# Antibody variants against a DinB superfamily protein

The target is a DinB superfamily protein from Planctomycetota: MPIESTPNHNIRPQGDSAADAFIAESRQTLDSAQQKIVHCLDQLTEDDLQWRPFPSANSLQMIVLHLCGNVRQWIMHGVGEQPDVRNRPQEFAEQPRLAKAVLLAQLSQTIADADAVLREFDIQRLTEARNVQGFDANLLSVIYDSVSHFVGHTHQIVYITRLRLGDAYRFAWVPEGIDRAQGGE

The starting binder is an antibody Fv: VH: QVQLVQSGAEVKKPGASVKVSCKGSGYEFIGFPIHWVRQAPGQRLEWIGEIDPFFNVTKYNQKFKGRVTLTVDISASTAYMELSSLRSEDTAVYYCARILPIELLPDESQIWGQGTLVTVSS VL: DVVMTQSPLSLPVTPGEPASISCRSSQSLPYTTGGNLLNWYLQKPGQSPQLLIYGASNRASGVPDRFSGSGSGTDFTLKISRVEAEDVGVYYCMQTGYIKKTFGQGTKVEIK

A model of the two together, with the target as the first chain:
Amino acid sequence: MPIESTPNHNIRPQGDSAADAFIAESRQTLDSAQQKIVHCLDQLTEDDLQWRPFPSANSLQMIVLHLCGNVRQWIMHGVGEQPDVRNRPQEFAEQPRLAKAVLLAQLSQTIADADAVLREFDIQRLTEARNVQGFDANLLSVIYDSVSHFVGHTHQIVYITRLRLGDAYRFAWVPEGIDRAQGGE
Amino acid sequence: QVQLVQSGAEVKKPGASVKVSCKGSGYEFIGFPIHWVRQAPGQRLEWIGEIDPFFNVTKYNQKFKGRVTLTVDISASTAYMELSSLRSEDTAVYYCARILPIELLPDESQIWGQGTLVTVSS
Amino acid sequence: DVVMTQSPLSLPVTPGEPASISCRSSQSLPYTTGGNLLNWYLQKPGQSPQLLIYGASNRASGVPDRFSGSGSGTDFTLKISRVEAEDVGVYYCMQTGYIKKTFGQGTKVEIK
């Protein structure tokens, strides 16, 4: 997909260094990914958020809670030095059904909090060592891995949404003159 | 209807503590952060802190850190703000509010409690 | 701390005329897809604040279209195209782009 003057790219902040650019792109990537998740969930019923193709598969609710847990552990705790509040096993356990509004509110709050940590981050710290989730890494790797993980699950959500909706799925953006089967998702 | 209802006015002496409650109704309380804001007579609004009931995560304005504690009781759909070591300058109306980044949830507006007057006098 | 500075602090108006309130931040406010992280509130006498504008330029649900917001970076403006009697009260800007949220001093709008 060609990326050219999409509505939100025209106001993207620019950094002065490669480190500044890495932070800016990380923030933009999280924002773009959550918009795709919202776009998907807005098309789905409350029952679709609980749907699992087989008993051991993850529902959309599980995936969203997993994303929130990862970002809070890696960005807020790992980068922002806030307390580690994650309960990873519970993200994949059987849980009470949550309403769509609750999942979207938690996603929104998680990304807003992560964005604040990244905006306030001192880029001179990118090479600092950190242990997150039992892994030894530096802060650049912590940010990169969390953002990449988020994007990966975002596309998993897109795929599950398309499985539920089939031809009723509405693409967020389709570039003019490009094969619609390869739209911006 | 979505609303936040706060506990009644309080009169306290310097050095005491106050605990203000904020009960949410008409929505799933656990899903939405609660902010606390105060307004002293004739002064601007001042942010105290916030609590996310889902993850039980708090953030505090450093001016109040050490004197303020934010908690929730999810089963009662109620948030609490406790302020200790009260001084006369803590006399204010205290508000709770449900505030979110609205861009993702345009139909989930901000909701403010009615306010709780806390008066600190000898 | 991000200091928010409003101008004017007092704004006597004649009903039917336009009004304009300025809000300036001491640091550039970040933005998202929905705009800069700057809200406008109206606090009517004896009431809680009510949200008018979020993201610098988006009207909250139920807010009349005579209210509009604009600006970016450090300079923001709230405009009322035709002031009505029920618009009296104190208007506050609030930045939400940083962990510590901060408000402007308020602009008291009253009928001349």

Binder residues carry H: for the heavy chain or L: for the light chain, and target residues have no prefix. Numbering is sequential along each chain.

The site is mostly helical. The heavy chain sits around Q106 and Q109 and reaches across to L65, C68 and R72, while the light chain meets D31, R119 and E120. All structures and binding outcomes here come from computation rather than experiment. Each design is built on, and compared with, the best so far, called the template.

## F to L at position H:55

H:F55, in CDR-H2, rests against C68, R72 and Q106. Is leucine likely to make the binder stickier?

No, likely less sticky. The design has no reliable pose, but leucine may cover this patch less well than a broad ring.

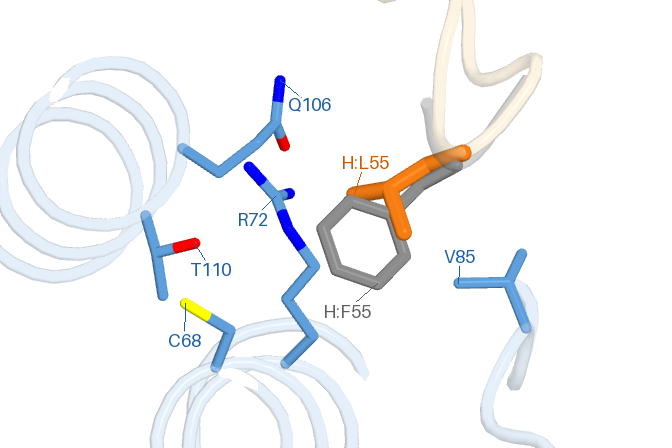
F to L at H:55 is overlaid on the template's pose near C68, R72 and Q106, with the old side chain gray, the new one orange and target residues blue. Each close-up shows one of several predicted models, with close polar atoms joined by dashes; some don't hold up in repeat predictions, and the text doesn't count them.

## P to G at position H:101

H:P101, in CDR-H3, lies against A112. Does a glycine design outperform the template?

No, it is predicted to underperform. Its placement is uncertain; removing the side chain may cost packing and loosen the loop.

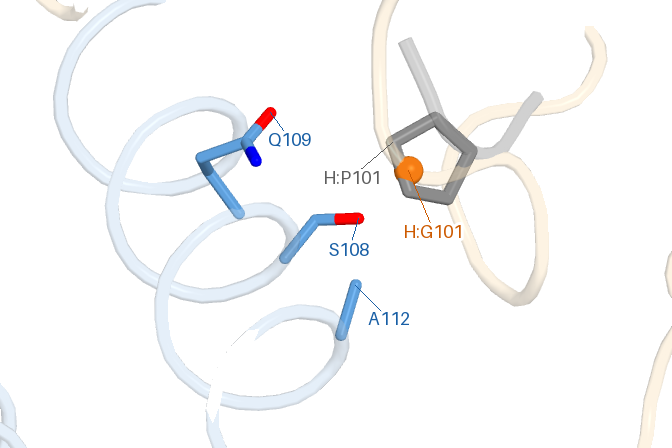
P to G at H:101 is shown beside S108, Q109 and A112.

## P to L at position H:101

Leucine replaces the same proline next to A112. If I order this design, should I expect better or worse binding?

Worse; predicted binding drops. No dependable structure shows why, though leucine may be too bulky so close to the helix.

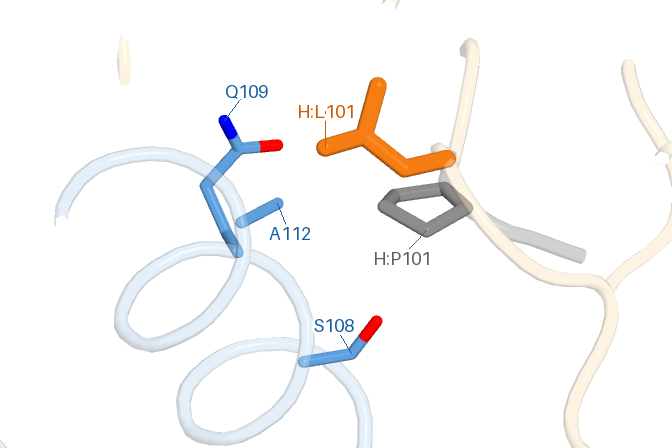
P to L at H:101 is shown beside S108, Q109 and A112.

## D to N at position H:52

H:D52, in CDR-H2, forms a salt bridge with R72 and a hydrogen bond to Q106. Is asparagine likely to make the binder stickier?

Yes, likely far stickier, and this becomes the template. H:N52 keeps the Q106 bond without the salt bridge, while H:P101 gains contact with S108 and H:V57 eases off V85. These contacts do not readily explain so large a gain. Perhaps a neutral amide is cheaper to bury than a carboxylate, which holds water tightly.

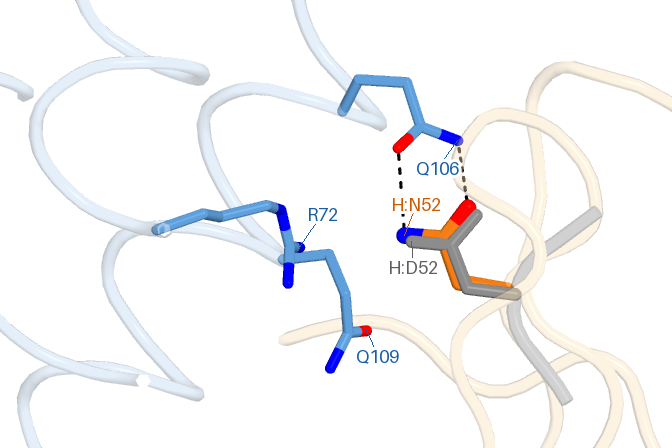
D to N at H:52 appears with R72, Q106 and Q109.

## G to V at position H:31

H:G31, in CDR-H1, hydrogen-bonds to Q106 through its backbone. Does a valine design outperform the template?

No, it is predicted to underperform badly. Its contacts cannot be assigned, but a branched side chain could crowd the helix or disfavor a backbone shape that glycine allows.

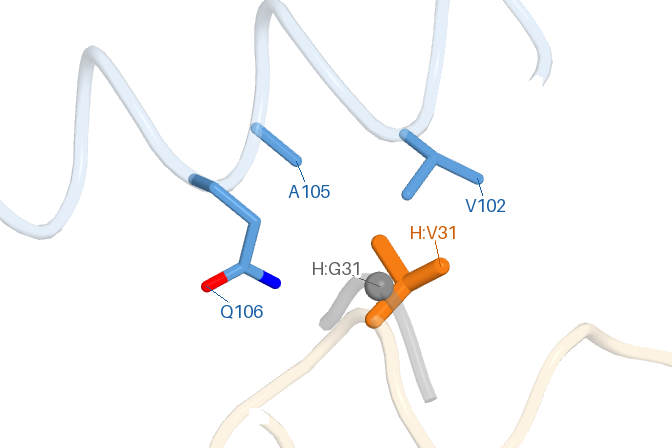
G to V at H:31 appears with V102, A105 and Q106.

## F to D at position H:54

H:F54, in CDR-H2, nestles against L65, L98 and Q106. Would an aspartate design bind better or worse?

Much worse; computed binding drops sharply, and no convincing pose emerges. Trading a ring for a charge beside two leucines probably sacrifices hydrophobic packing.

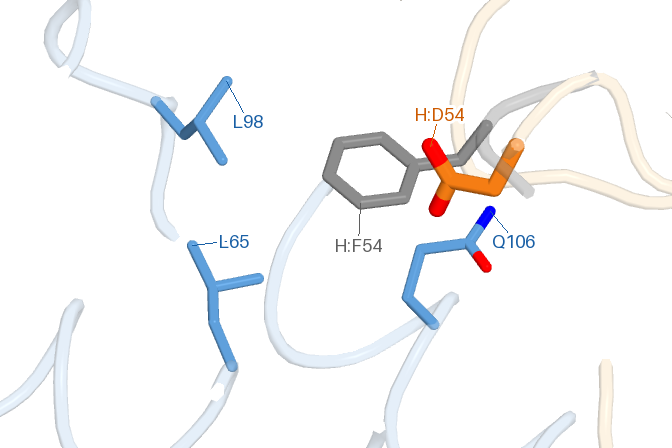
F to D at H:54 is overlaid on the template's pose near L65, L98 and Q106.

## P to L at position L:30

L:P30, in CDR-L1, leans on R119. Is leucine likely to make the binder stickier?

Yes, likely much stickier, so the change is carried forward. The backbone of L:L30 now hydrogen-bonds to R119, and neighboring L:Y31 bonds to D31 and packs against D31 and D115. Removing proline's constraint plausibly lets the loop settle into a better fit.

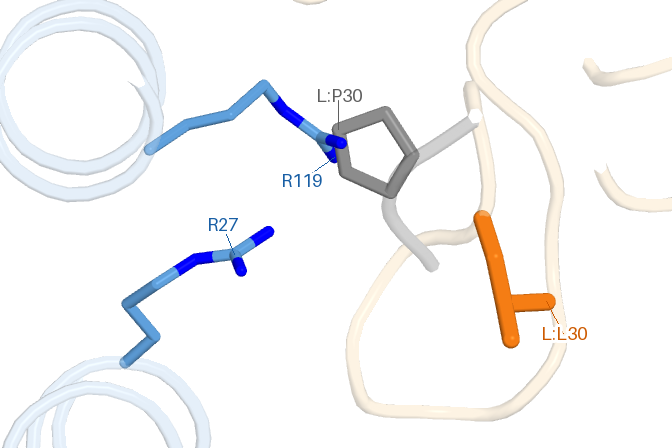
P to L at L:30 is drawn with R27 and R119.

## Y to H at position L:31

L:Y31 now touches D31 and D115, with a hydrogen bond to D31. Does a histidine design outperform the template?

No, it is expected to underperform. L:H31 still touches D31 but bonds to D115 instead, and L:T33 gains packing against D31. The smaller ring may span the two aspartates less well.

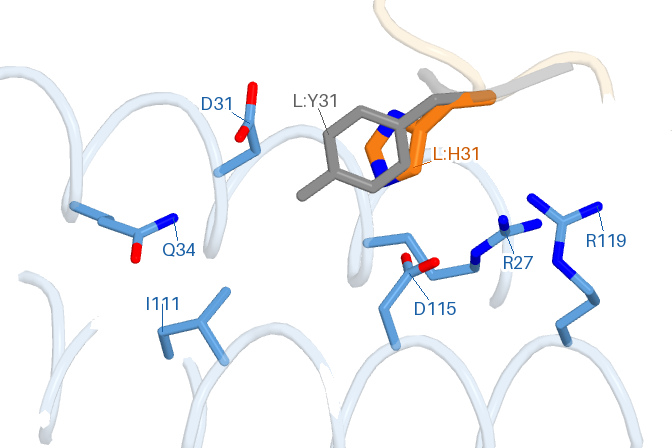
Y to H at L:31 is drawn with nearby residues including D31, D115 and R119.

## P to N at position H:101

In the current template, H:P101 contacts S108, Q109 and A112. I'm considering the asparagine design: does it bind better or worse?

Neither; predicted binding is about the same, and proline stays. H:N101 only grazes S108, and H:L104 loses V38. Meanwhile H:F32 meets A101, H:E50 hydrogen-bonds to Q109 and L:T33 meets D31. These gains may offset the lost packing, with asparagine's modest size fitting better than glycine or leucine.

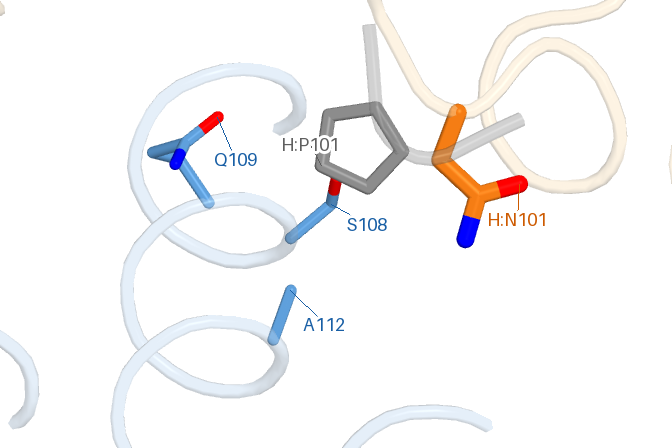
P to N at H:101 is shown beside S108, Q109 and A112.

## V to M at position H:57

H:V57, in CDR-H2, only brushes V85. Is methionine likely to make the binder stickier?

No, likely less sticky. H:M57 packs against both R72 and V85, so the contacts do not explain the drop. Pinning down a flexible side chain may cost more than it returns.

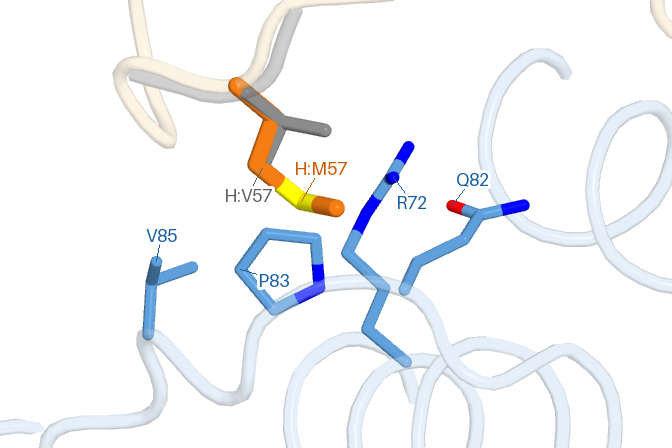
V to M at H:57 appears with R72, Q82, P83 and V85.

## T to S at position L:33

L:T33, in CDR-L1, makes glancing contact with Q28, D31 and Q35. Does a serine design outperform the template?

No, they are predicted to perform alike, and threonine stays. L:S33 still skims D31 and Q35, suggesting that the missing methyl group contributes little.

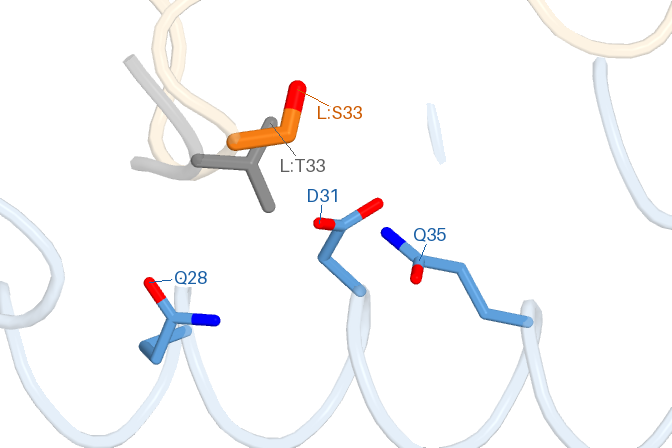
T to S at L:33 appears with Q28, D31 and Q35.

## N to R at position H:52

H:N52 hydrogen-bonds to Q106. Should I expect better or worse binding from arginine here?

Far worse; modelled binding falls steeply. There is no trustworthy pose, but a long, positive side chain could crowd the site and repel R72. Of the residues tried here, the compact neutral one seems to fit best.

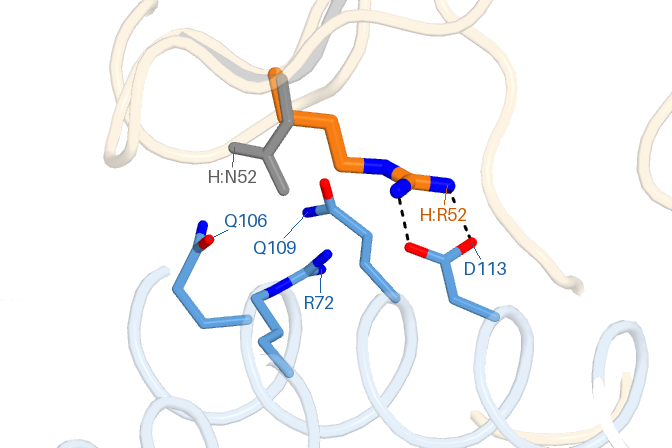
N to R at H:52 is drawn with R72, Q106, Q109 and D113.

## L to W at position L:29

L:L29, in CDR-L1, just reaches R119. Is tryptophan likely to make the binder stickier?

No, likely less sticky. L:W29 packs against R119, but the backbone bond from L:L30 to that arginine disappears. The large ring may displace an interaction worth more than its own.

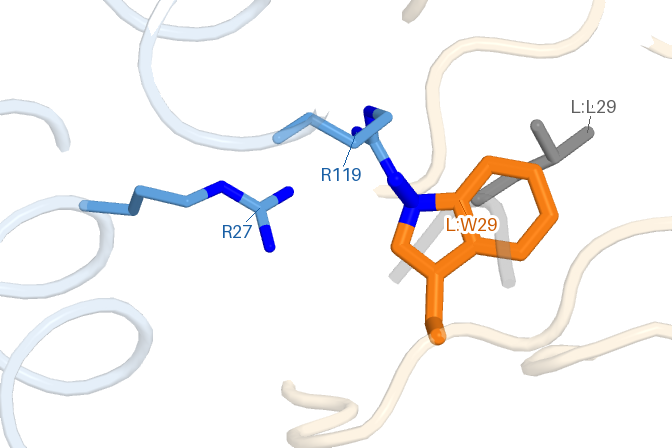
L to W at L:29 is shown near R27 and R119, with the template overlaid on the new pose.

## G to P at position L:97

L:G97, in CDR-L3, makes a backbone hydrogen bond to R119. Does a proline design outperform the template?

No, their computed binding is similar, and glycine stays. L:P97 packs against R119 in place of that bond, and L:I99 gains contact with A116. At D31, L:T33 gains packing and a hydrogen bond while L:Y31 loses its bond. The trades appear to cancel.

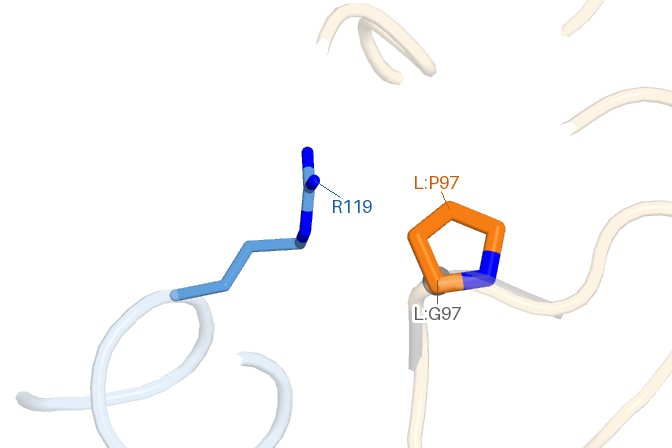
G to P at L:97 is shown beside R119.

## E to F at position H:108

H:E108, in CDR-H3, has no lasting contact with the target. If I order the phenylalanine design, should it bind better or worse?

Better; predicted binding improves, and this becomes the template. H:F108 rests on A101. Elsewhere, H:E28 meets A99, both H:N52 and the H:G31 backbone hydrogen-bond to Q109, and H:L104 loses V38. The added nonpolar contact may help seat the heavy chain along the helix.

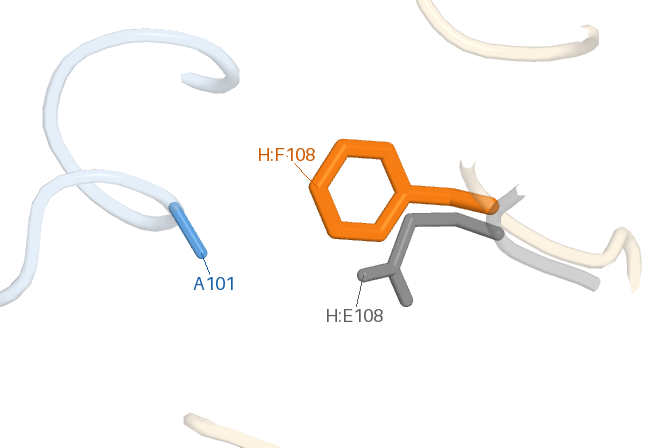
E to F at H:108 is shown beside A101.

## F to S at position H:54

H:F54 still lies against L65, L98 and Q106. Is serine likely to make the binder stickier?

No, likely far less sticky, with no reliable pose. Since neutral serine and charged aspartate both fare poorly, losing the large hydrophobic ring is the probable common cause.

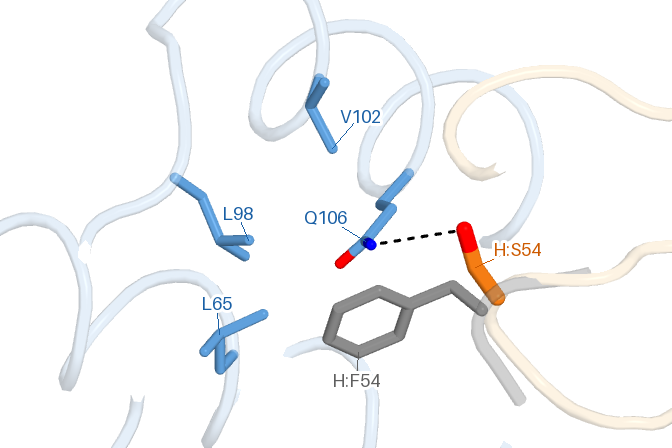
F to S at H:54 appears with L65, L98, V102 and Q106.

## L to E at position L:29

L:L29 makes only slight contact with R119. Does a glutamate design outperform the template?

No, they are expected to perform alike, and leucine stays. L:E29 also just grazes R119, forming no salt bridge, while L:T33 gains contact with D31. An opposite charge nearby apparently adds little without the geometry to pair.

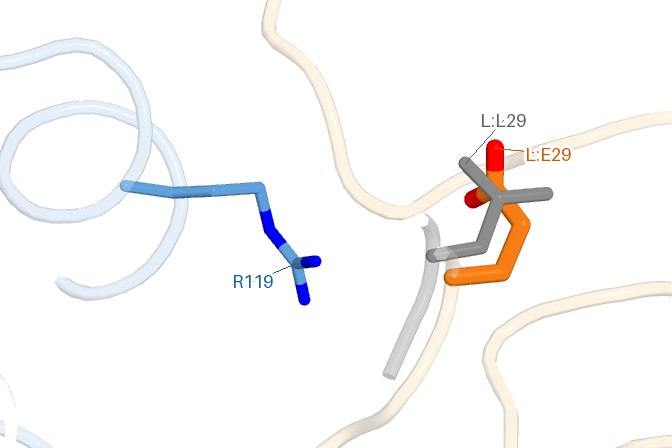
L to E at L:29 is drawn with R119.

## What does this target want from a binder?

The best design combines D to N at H:52, P to L at L:30 and E to F at H:108, and is predicted to bind far better than the start: VH: QVQLVQSGAEVKKPGASVKVSCKGSGYEFIGFPIHWVRQAPGQRLEWIGEINPFFNVTKYNQKFKGRVTLTVDISASTAYMELSSLRSEDTAVYYCARILPIELLPDFSQIWGQGTLVTVSS VL: DVVMTQSPLSLPVTPGEPASISCRSSQSLLYTTGGNLLNWYLQKPGQSPQLLIYGASNRASGVPDRFSGSGSGTDFTLKISRVEAEDVGVYYCMQTGYIKKTFGQGTKVEIK

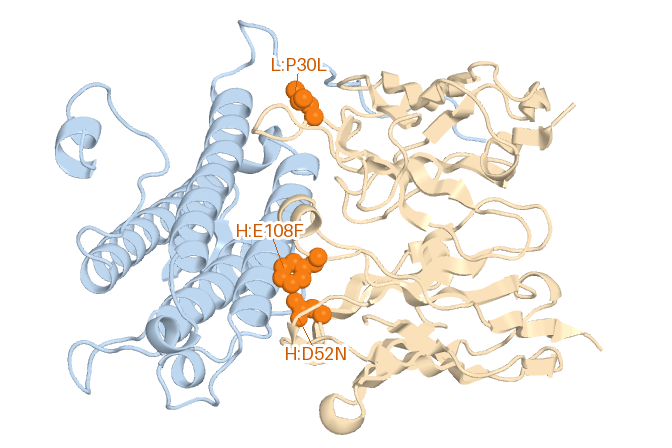
The final complex shows the target in pale blue and the binder in pale orange, with the changed side chains as orange spheres.

On the heavy chain, the predictions favor aromatic packing around a neutral hydrogen-bonding center. Phenylalanines suit H:54 against L65 and L98, H:55 against C68 and R72, and H:108 against A101. Asparagine at H:52 and glycine at H:31 bond to Q106 and Q109. H:101 does best with a compact side chain, either proline or asparagine.

On the light chain, they favor leucine at L:30, with its backbone bonded to R119, and tyrosine at L:31 against D31 and D115. CDR-L3 adds contacts with R119 and E120. Serine at L:33, proline at L:97 and glutamate at L:29 are each tolerated without a clear gain.

They disfavor aspartate or arginine at H:52, small polar residues at H:54, leucine at H:55, histidine at L:31, glycine or leucine at H:101, and the bulkier residues tried at H:31, H:57 and L:29. Neither a salt bridge nor extra contact guarantees better predicted binding at this site.